Reshaping a minibinder against an archaeal cupin domain

The target is the C-terminal cupin domain of a type II phosphomannose isomerase from a Candidatus Woesearchaeota archaeon: MKNQDFYSEKRPWGGYTLFADNEQCSVKILEVSGQLSLQSHNYREESWYVVSGKVEVLLGPVFADLDEIKKNLETVELNVGENIFIPVKHIHTMKNLGEKSALILEVSKGEYKEDDIIRYEDIYGRVK

Our starting binder has 63 residues: RLIDVNTPEGFNELVQVLADVAIKYGIEVLEKFVKMVEEASDGKFPMSKEEMQEIVEEIKKEQ

Structure prediction before any mutation:
């Protein structure tokens, strides 16, 4: 069997496994042990649903100024069975609140393009 | 009825079904479920809730 049946990536915050990726949507399971980069998507929207564990999500509109971004981020705590919708062009991140990694179902739709994801790690400095 | 992910209602319904499978039966079952749904739907998710539930029951029988 080839190693390309499901795509997985490791990241500083944990990792993910891609379960489906087609013209209508993608389905991933995120394993979150730390905190994701602060990011936005230009062309894709998505839903994060807590399968196990507990997370804190930051969500807000995109602004040019990092201080304005931080002022307008809303904080949402999500437990098992709860979800949040992330529209296009919205700054978002999530961090694990538990001792064990959180498992998050991510379902997204929209077009992949090379400049879809914008990461704010260098601007933000730290994702807490 | 078919789940049309191009509508907000269909997308939310798909997300809820996938989440229910993952929460109730675990990530390994979700993996098998998604593969079976894609095969049955020709790589898409336009499948009725009844058909999705039948797939879940078939996976459980493999246990």
């Amino acid at each position: 069997m080839k190693n390309q049946d499901f795509y997985s990536e490791k990241r500083p915050w944990g990792g993910y496994t891609l379960f489906a990726d087609n013209e209508q949507c993608s389905v991933k399971i995120l394993e979150v042990s730390g905190q994701l980069s602060l990011q936005s998507h230009n062309y894709r929207e998505e839903s994060w649903y807590v399968v196990s564990g507990k997370v804190e999500v930051l969500l807000g509109p995109v602004f040019a100024d990092l201080d304005e971004i931080k002022k307008n981020l809303e904080t949402v705590e999500l437990n098992v069975g709860e979800n949040i919708f992330i529209p296009v062009k919205h700054i978002h991140t999530m961090k694990n609140l538990g001792e064990k990694s959180a498992l998050i179902l991510e379902v997204s739709k929209g077009e992949y393009k090379e400049d879809d994801i914008i990461r704010y790690e260098d601007i933000y400095g730290r994702v807490k | 009825r078919l789940i049309d992910v191009n509508t907000p209602e269909g997308f939310n319904e798909l997300v809820q079904v996938l989440a229910d499978v993952a929460i109730k039966y675990g990530i390994e079952v979700l993996e098998k479920f998604v593969k079976m749904v894609e095969e049955a739907s020709d790589g898409k998710f336009p499948m009725s809730k009844e058909e999705m539930q039948e797939i879940v029951e078939e996976i459980k029988k493999e246990q």

The site is mostly beta strand. The binder's first helix lies across target residues S47, Y49, V51 and V107, its second covers the target's F6, F19 and I29, and its loops reach the target's N22, Q24 and K109. Each trial mutates the best design so far, which we'll call the reference. All the structures and binding effects here are computed, and none is measured.

We begin with V15→H in the first helix, where the valine rests on the target's S47 and V107. Once histidine is introduced, the predicted interaction weakens. It hydrogen-bonds to target S47 and reaches Y49, but the binder shifts, so the larger, polar ring probably fits this spot less well.

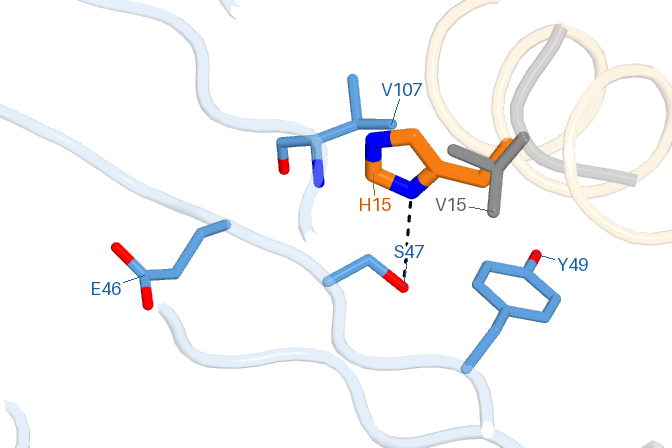
V15→H beside target E46, S47, Y49 and V107, with the old side chain gray, the new one orange and the target blue. In every panel, a dashed line is a polar contact in that particular model; some don't hold up in repeat predictions, and the text doesn't count them.

The second trial is E31→R in the second helix, where the glutamate lies against the target's F6 and F19. So here's the deal with this variant: it is predicted to bind better, and it becomes the reference. Arginine keeps the same partners, the pose adjusts, and binder F45 picks up target V27. A long, positively charged side chain plausibly suits these aromatic rings better than a carboxylate does.

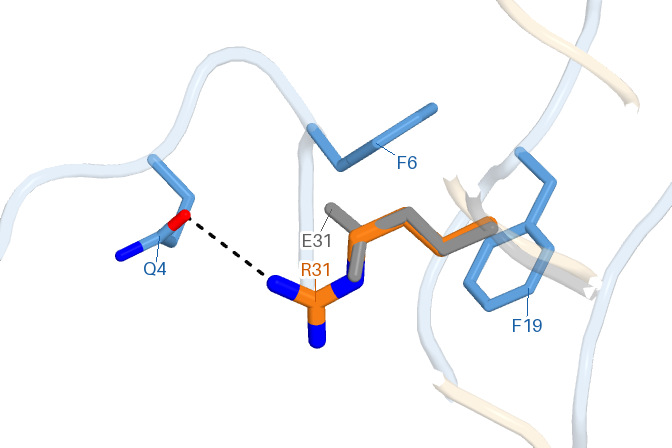
E31→R with target Q4, F6 and F19.

Next come K44→S and F45→P, in a binder loop. The lysine only grazes target Q24, while the phenylalanine sits on target C25 and V27 and hydrogen-bonds to Q24 through its backbone. When the pair is modeled, the complex is destabilized. Serine still grazes Q24, but proline makes no lasting contact, and binder F11 loses target F85. Proline lacks both an aromatic ring and a backbone NH, which makes it the likelier cause, though the two mutations aren't separated.

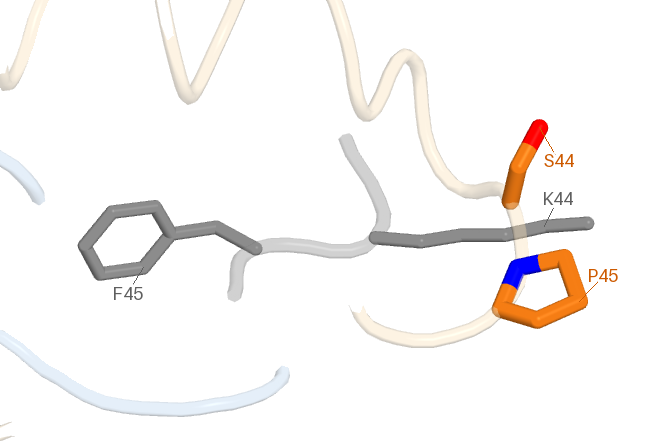
F45→P and K44→S, with the old binder laid onto the new pose and no target residue near enough to draw.

N12→T changes a first-helix residue that has no stable hold on the target. Against the reference, predicted binding is about equivalent. Threonine finds no partner either, so the position seems to contribute little, and we keep asparagine.

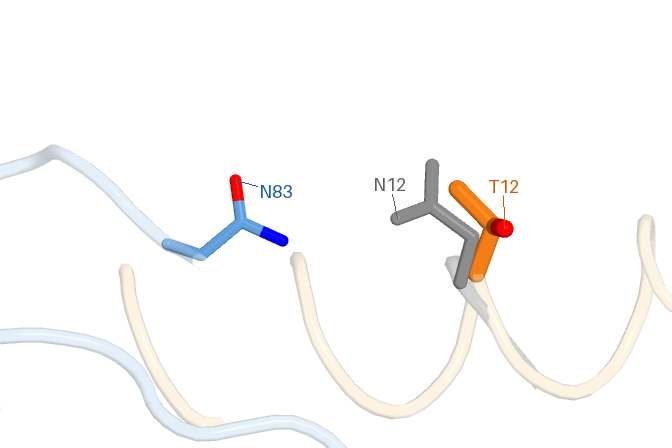
N12→T near target N83.

Now R31→T, replacing the arginine that lies on the target's F6 and F19. Here the model expects binding to fall steeply. Threonine touches F6 but no longer F19, although binder F45 gains target A20. It is probably too short to cover both rings, and its branched shape is also less comfortable in a helix.

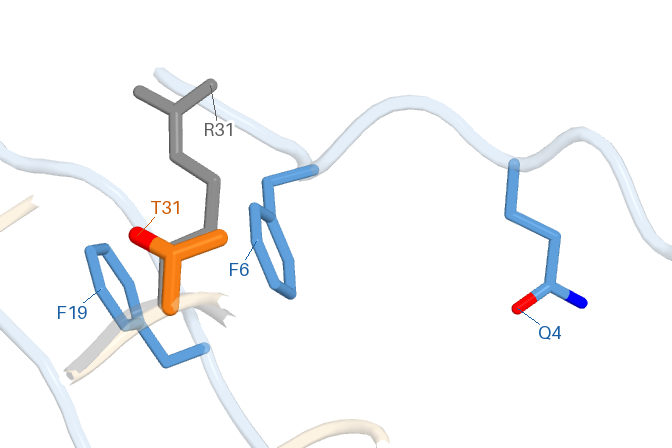
R31→T with target Q4, F6 and F19.

The next trial combines F11→V and L30→E. The phenylalanine nestles among the target's E46, F85, V107, S108 and K109, and the leucine covers the target's F19 and I29. Together, these mutations strongly disfavor binding in the prediction, and the binder can't be placed with confidence. Shrinking a well-enclosed ring could be responsible, as could pressing a charge onto a hydrophobic patch.

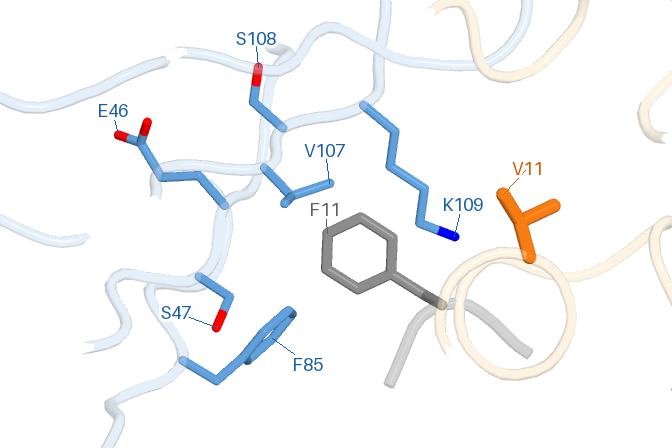
F11→V among target E46, S47, F85, V107, S108 and K109, with the variant laid onto the earlier pose.

Then we have F11→Y with P46→V. The phenylalanine occupies that same pocket by target F85 and V107, and the proline, in a binder strand, just brushes target Q24. Once both are introduced, the predicted interaction strengthens, and this is our new reference. Tyrosine stays against target F85, V107 and K109 while hydrogen-bonding to the side chain of S47 and the backbone of S47 and V107. Valine has no persistent contact.

Elsewhere, binder V5 gains target C25, and binder N6 and Q16 hydrogen-bond to target Q24 and Y49, respectively. Binder I23 loses target Y49, and binder F45 loses target V27. A hydroxyl that satisfies the pocket's polar groups is an attractive explanation, but the valine may contribute too.

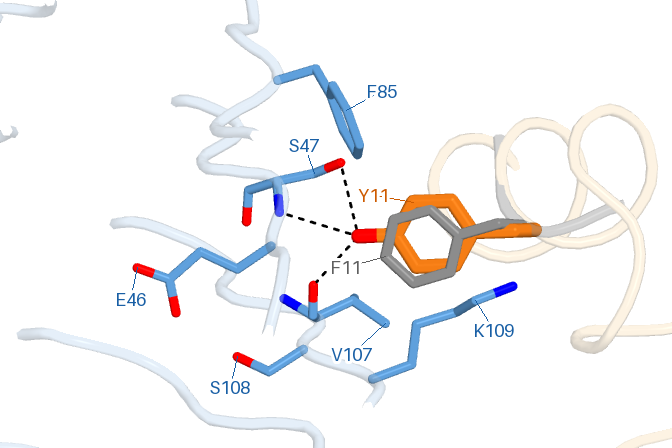
F11→Y among target E46, S47, F85, V107, S108 and K109.

Q16→W and L18→E both fall in the first helix. The glutamine leans on and hydrogen-bonds to target Y49, and the leucine touches target V27 and L105. So here's the deal with this pair: it is predicted to bind far worse. No reliable arrangement emerges. Burying glutamate against hydrophobic residues is probably costly, and tryptophan may be too bulky, but we can't divide the blame.

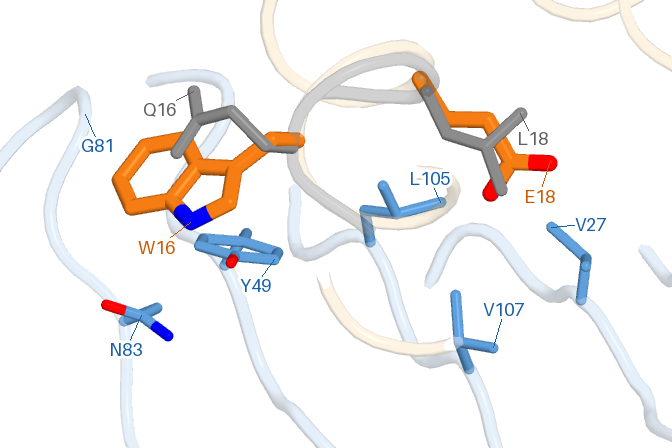
L18→E and Q16→W with target V27, Y49, G81, N83, L105 and V107.

Moving to the binder's loops, we try N6→E and F45→T. The asparagine hydrogen-bonds to target Q24, and the phenylalanine rests on target A20 and C25. When these are modeled, the complex is greatly destabilized. Glutamate only skims target K109, and threonine only skims Q24. Binder R31 gains a hydrogen bond to target N3, but binder V5, Q16 and L18 lose their packing on target C25, Y49 and L105, respectively. Giving up both loop contacts seems to loosen the wider interface.

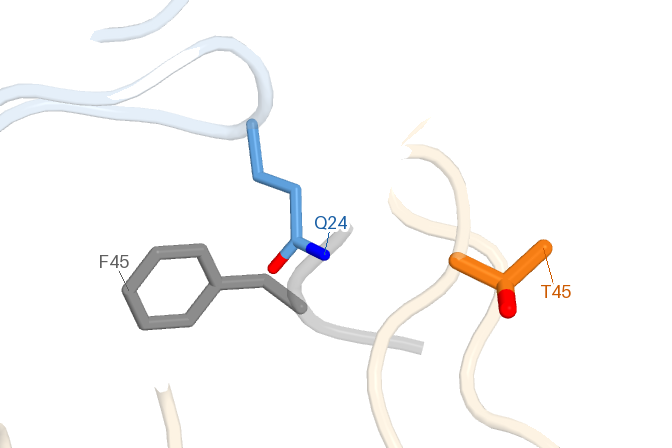
F45→T near target Q24, with the old binder laid onto the new pose.

Y11→H and R31→S replace the tyrosine that hydrogen-bonds to target S47 and V107, and the arginine on target F6 and F19. Against the reference, predicted binding is far weaker. Histidine keeps a hydrogen bond to S47 but loses the backbone bonds and target F85, and binder Q16 lets go of target Y49. Serine still touches both rings. Shorter side chains may fill these sites less well, though neither mutation is tested alone.

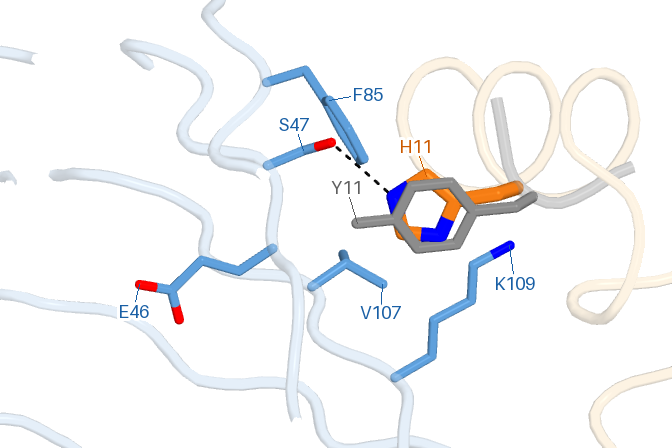
Y11→H with target E46, S47, F85, V107 and K109.

A19→P changes a first-helix alanine that sits against target Y49. For this mutation, the model expects binding to drop sharply, and it finds no convincing placement. Proline can't donate a backbone hydrogen bond, so it likely distorts the helix just where it meets the target.

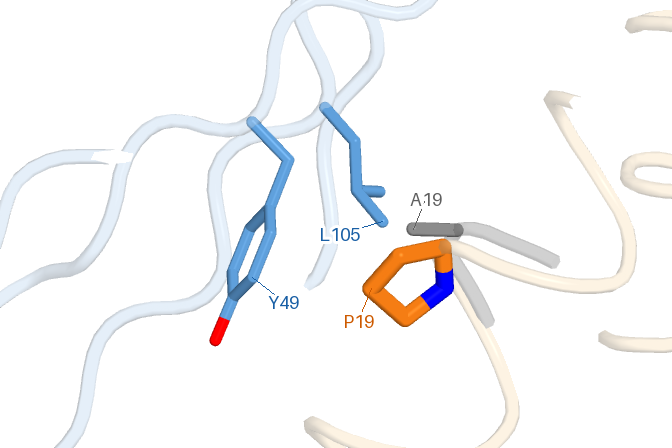
A19→P beside target Y49 and L105.

V15→P and V34→K alter a valine in each helix, the first on target S47 and V107, the second on target F19 and V27. These mutations in the binding region are predicted to disfavor binding heavily, and the binder's position becomes uncertain. Proline may disrupt the helix, and lysine brings a charge onto a nonpolar surface; either could be enough.

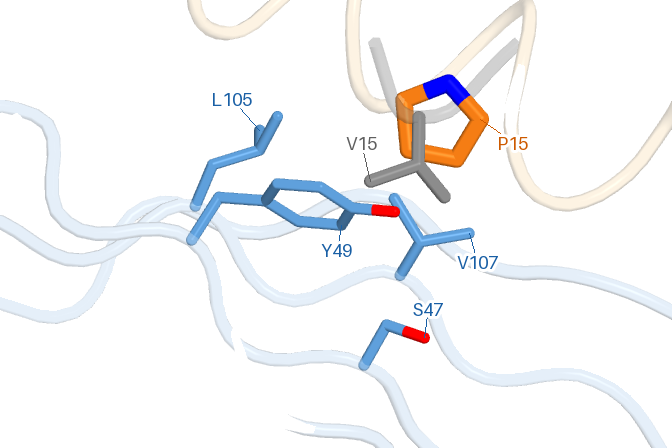
V15→P with target S47, Y49, L105 and V107.

In the second helix, we try L30→V and E38→I. The leucine spans target F19 and I29, and the glutamate hydrogen-bonds to target N22. Once these are introduced, the predicted interaction weakens greatly. Valine keeps F19 but falls short of I29, while isoleucine can't make the hydrogen bond and only brushes target F19 and A20. Both losses may matter.

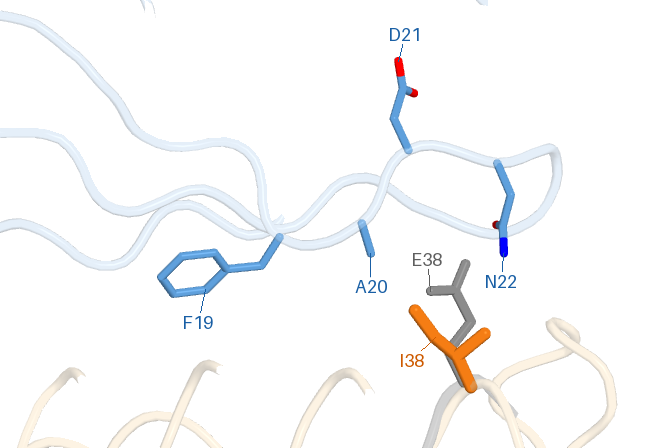
E38→I with target F19, A20, D21 and N22.

I27→L swaps another second-helix residue that touches target F19 and I29. So here's the deal with the leucine variant: it is expected to bind about the same, and the reference stays. Leucine keeps I29 and drops F19, so similar hydrophobic bulk appears to be sufficient here.

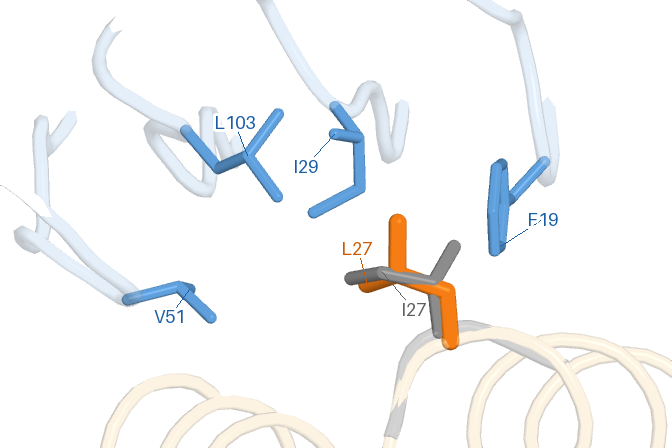
I27→L with target F19, I29, V51 and L103.

With A19→G, we return to the binder alanine against target Y49. When glycine is modeled, the complex is stabilized, and this becomes the reference. Glycine itself scarcely touches target Y49 and L105, but binder V15 and I23 now both pack on Y49, and binder Q16 leaves Y49 to hydrogen-bond with target N83. Glycine usually costs a helix some stability, yet removing the methyl group may let this one settle closer around the target's tyrosine.

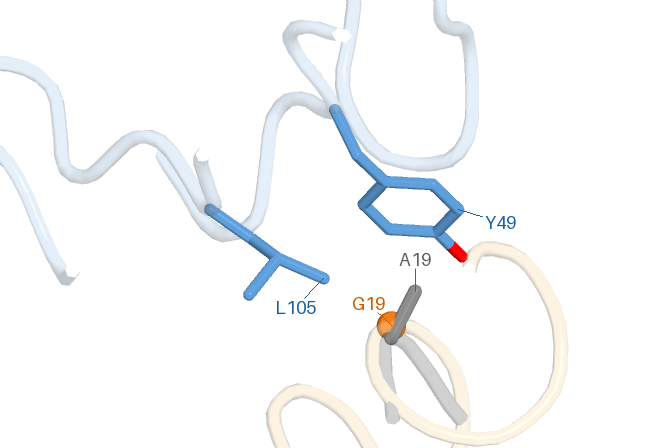
A19→G beside target Y49 and L105.

I27→L now comes up on the glycine-containing reference, where the isoleucine still touches target F19 and I29. Against that reference, predicted binding is about equivalent. Leucine again holds only I29, which suggests the F19 contact is dispensable at this position, and isoleucine stays.

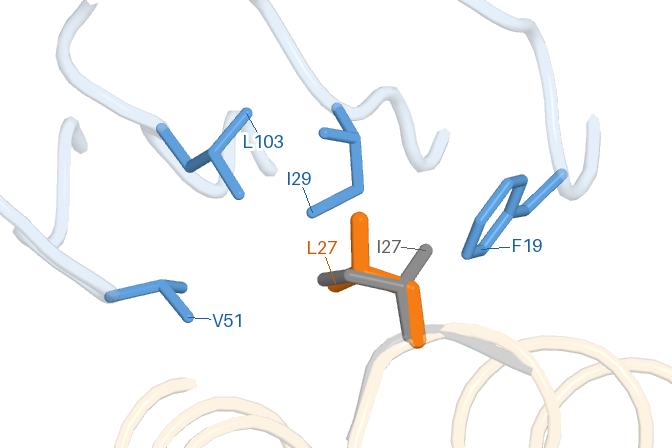
I27→L on the glycine-containing design, with target F19, I29, V51 and L103.

The best design overall carries F11→Y, A19→G, E31→R and P46→V. It is predicted to bind far better than the start, with a confidently modeled interface, and here is its sequence: RLIDVNTPEGYNELVQVLGDVAIKYGIEVLRKFVKMVEEASDGKFVMSKEEMQEIVEEIKKEQ

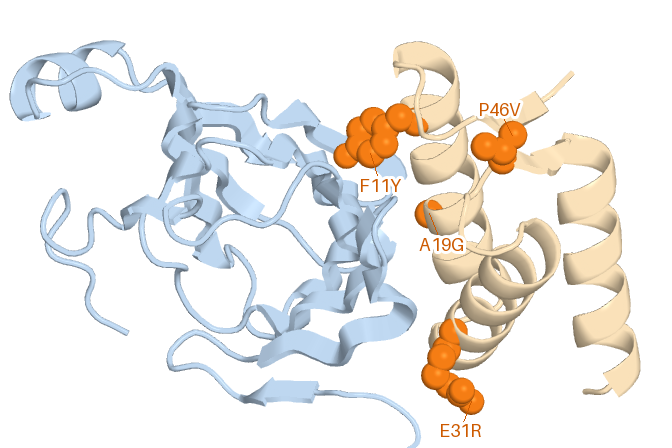
The whole final complex, with the target pale blue, the binder pale orange and the side chains that differ from the start as orange spheres.

So what does this target want? On the binder's first helix, the predictions favor tyrosine at 11, packing by target F85 and V107 and hydrogen-bonding to S47 and V107, although it arrived together with valine at 46. They favor a compact valine at 15 and glycine at 19, leaving room for target Y49, and they retain leucine at 18 over target V27 and L105.

On the second helix, they favor a long arginine at 31 against target F6 and F19, with hydrophobic residues at 27, 30 and 34 covering the patch around F19. Isoleucine and leucine serve about equally at 27. Around the rim, the favored design keeps binder F45 on target A20 and C25, and hydrogen bonds from binder N6, Q16 and E38 to target Q24, N83 and N22, respectively.

The predictions argue against proline in the first helix, histidine at 15 and a short side chain at 31. More tentatively, because these mutations came in pairs, they also argue against smaller residues at 11, 30 or 45 and against charges at 18, 30 or 34, where the binder meets the target's hydrophobic surface.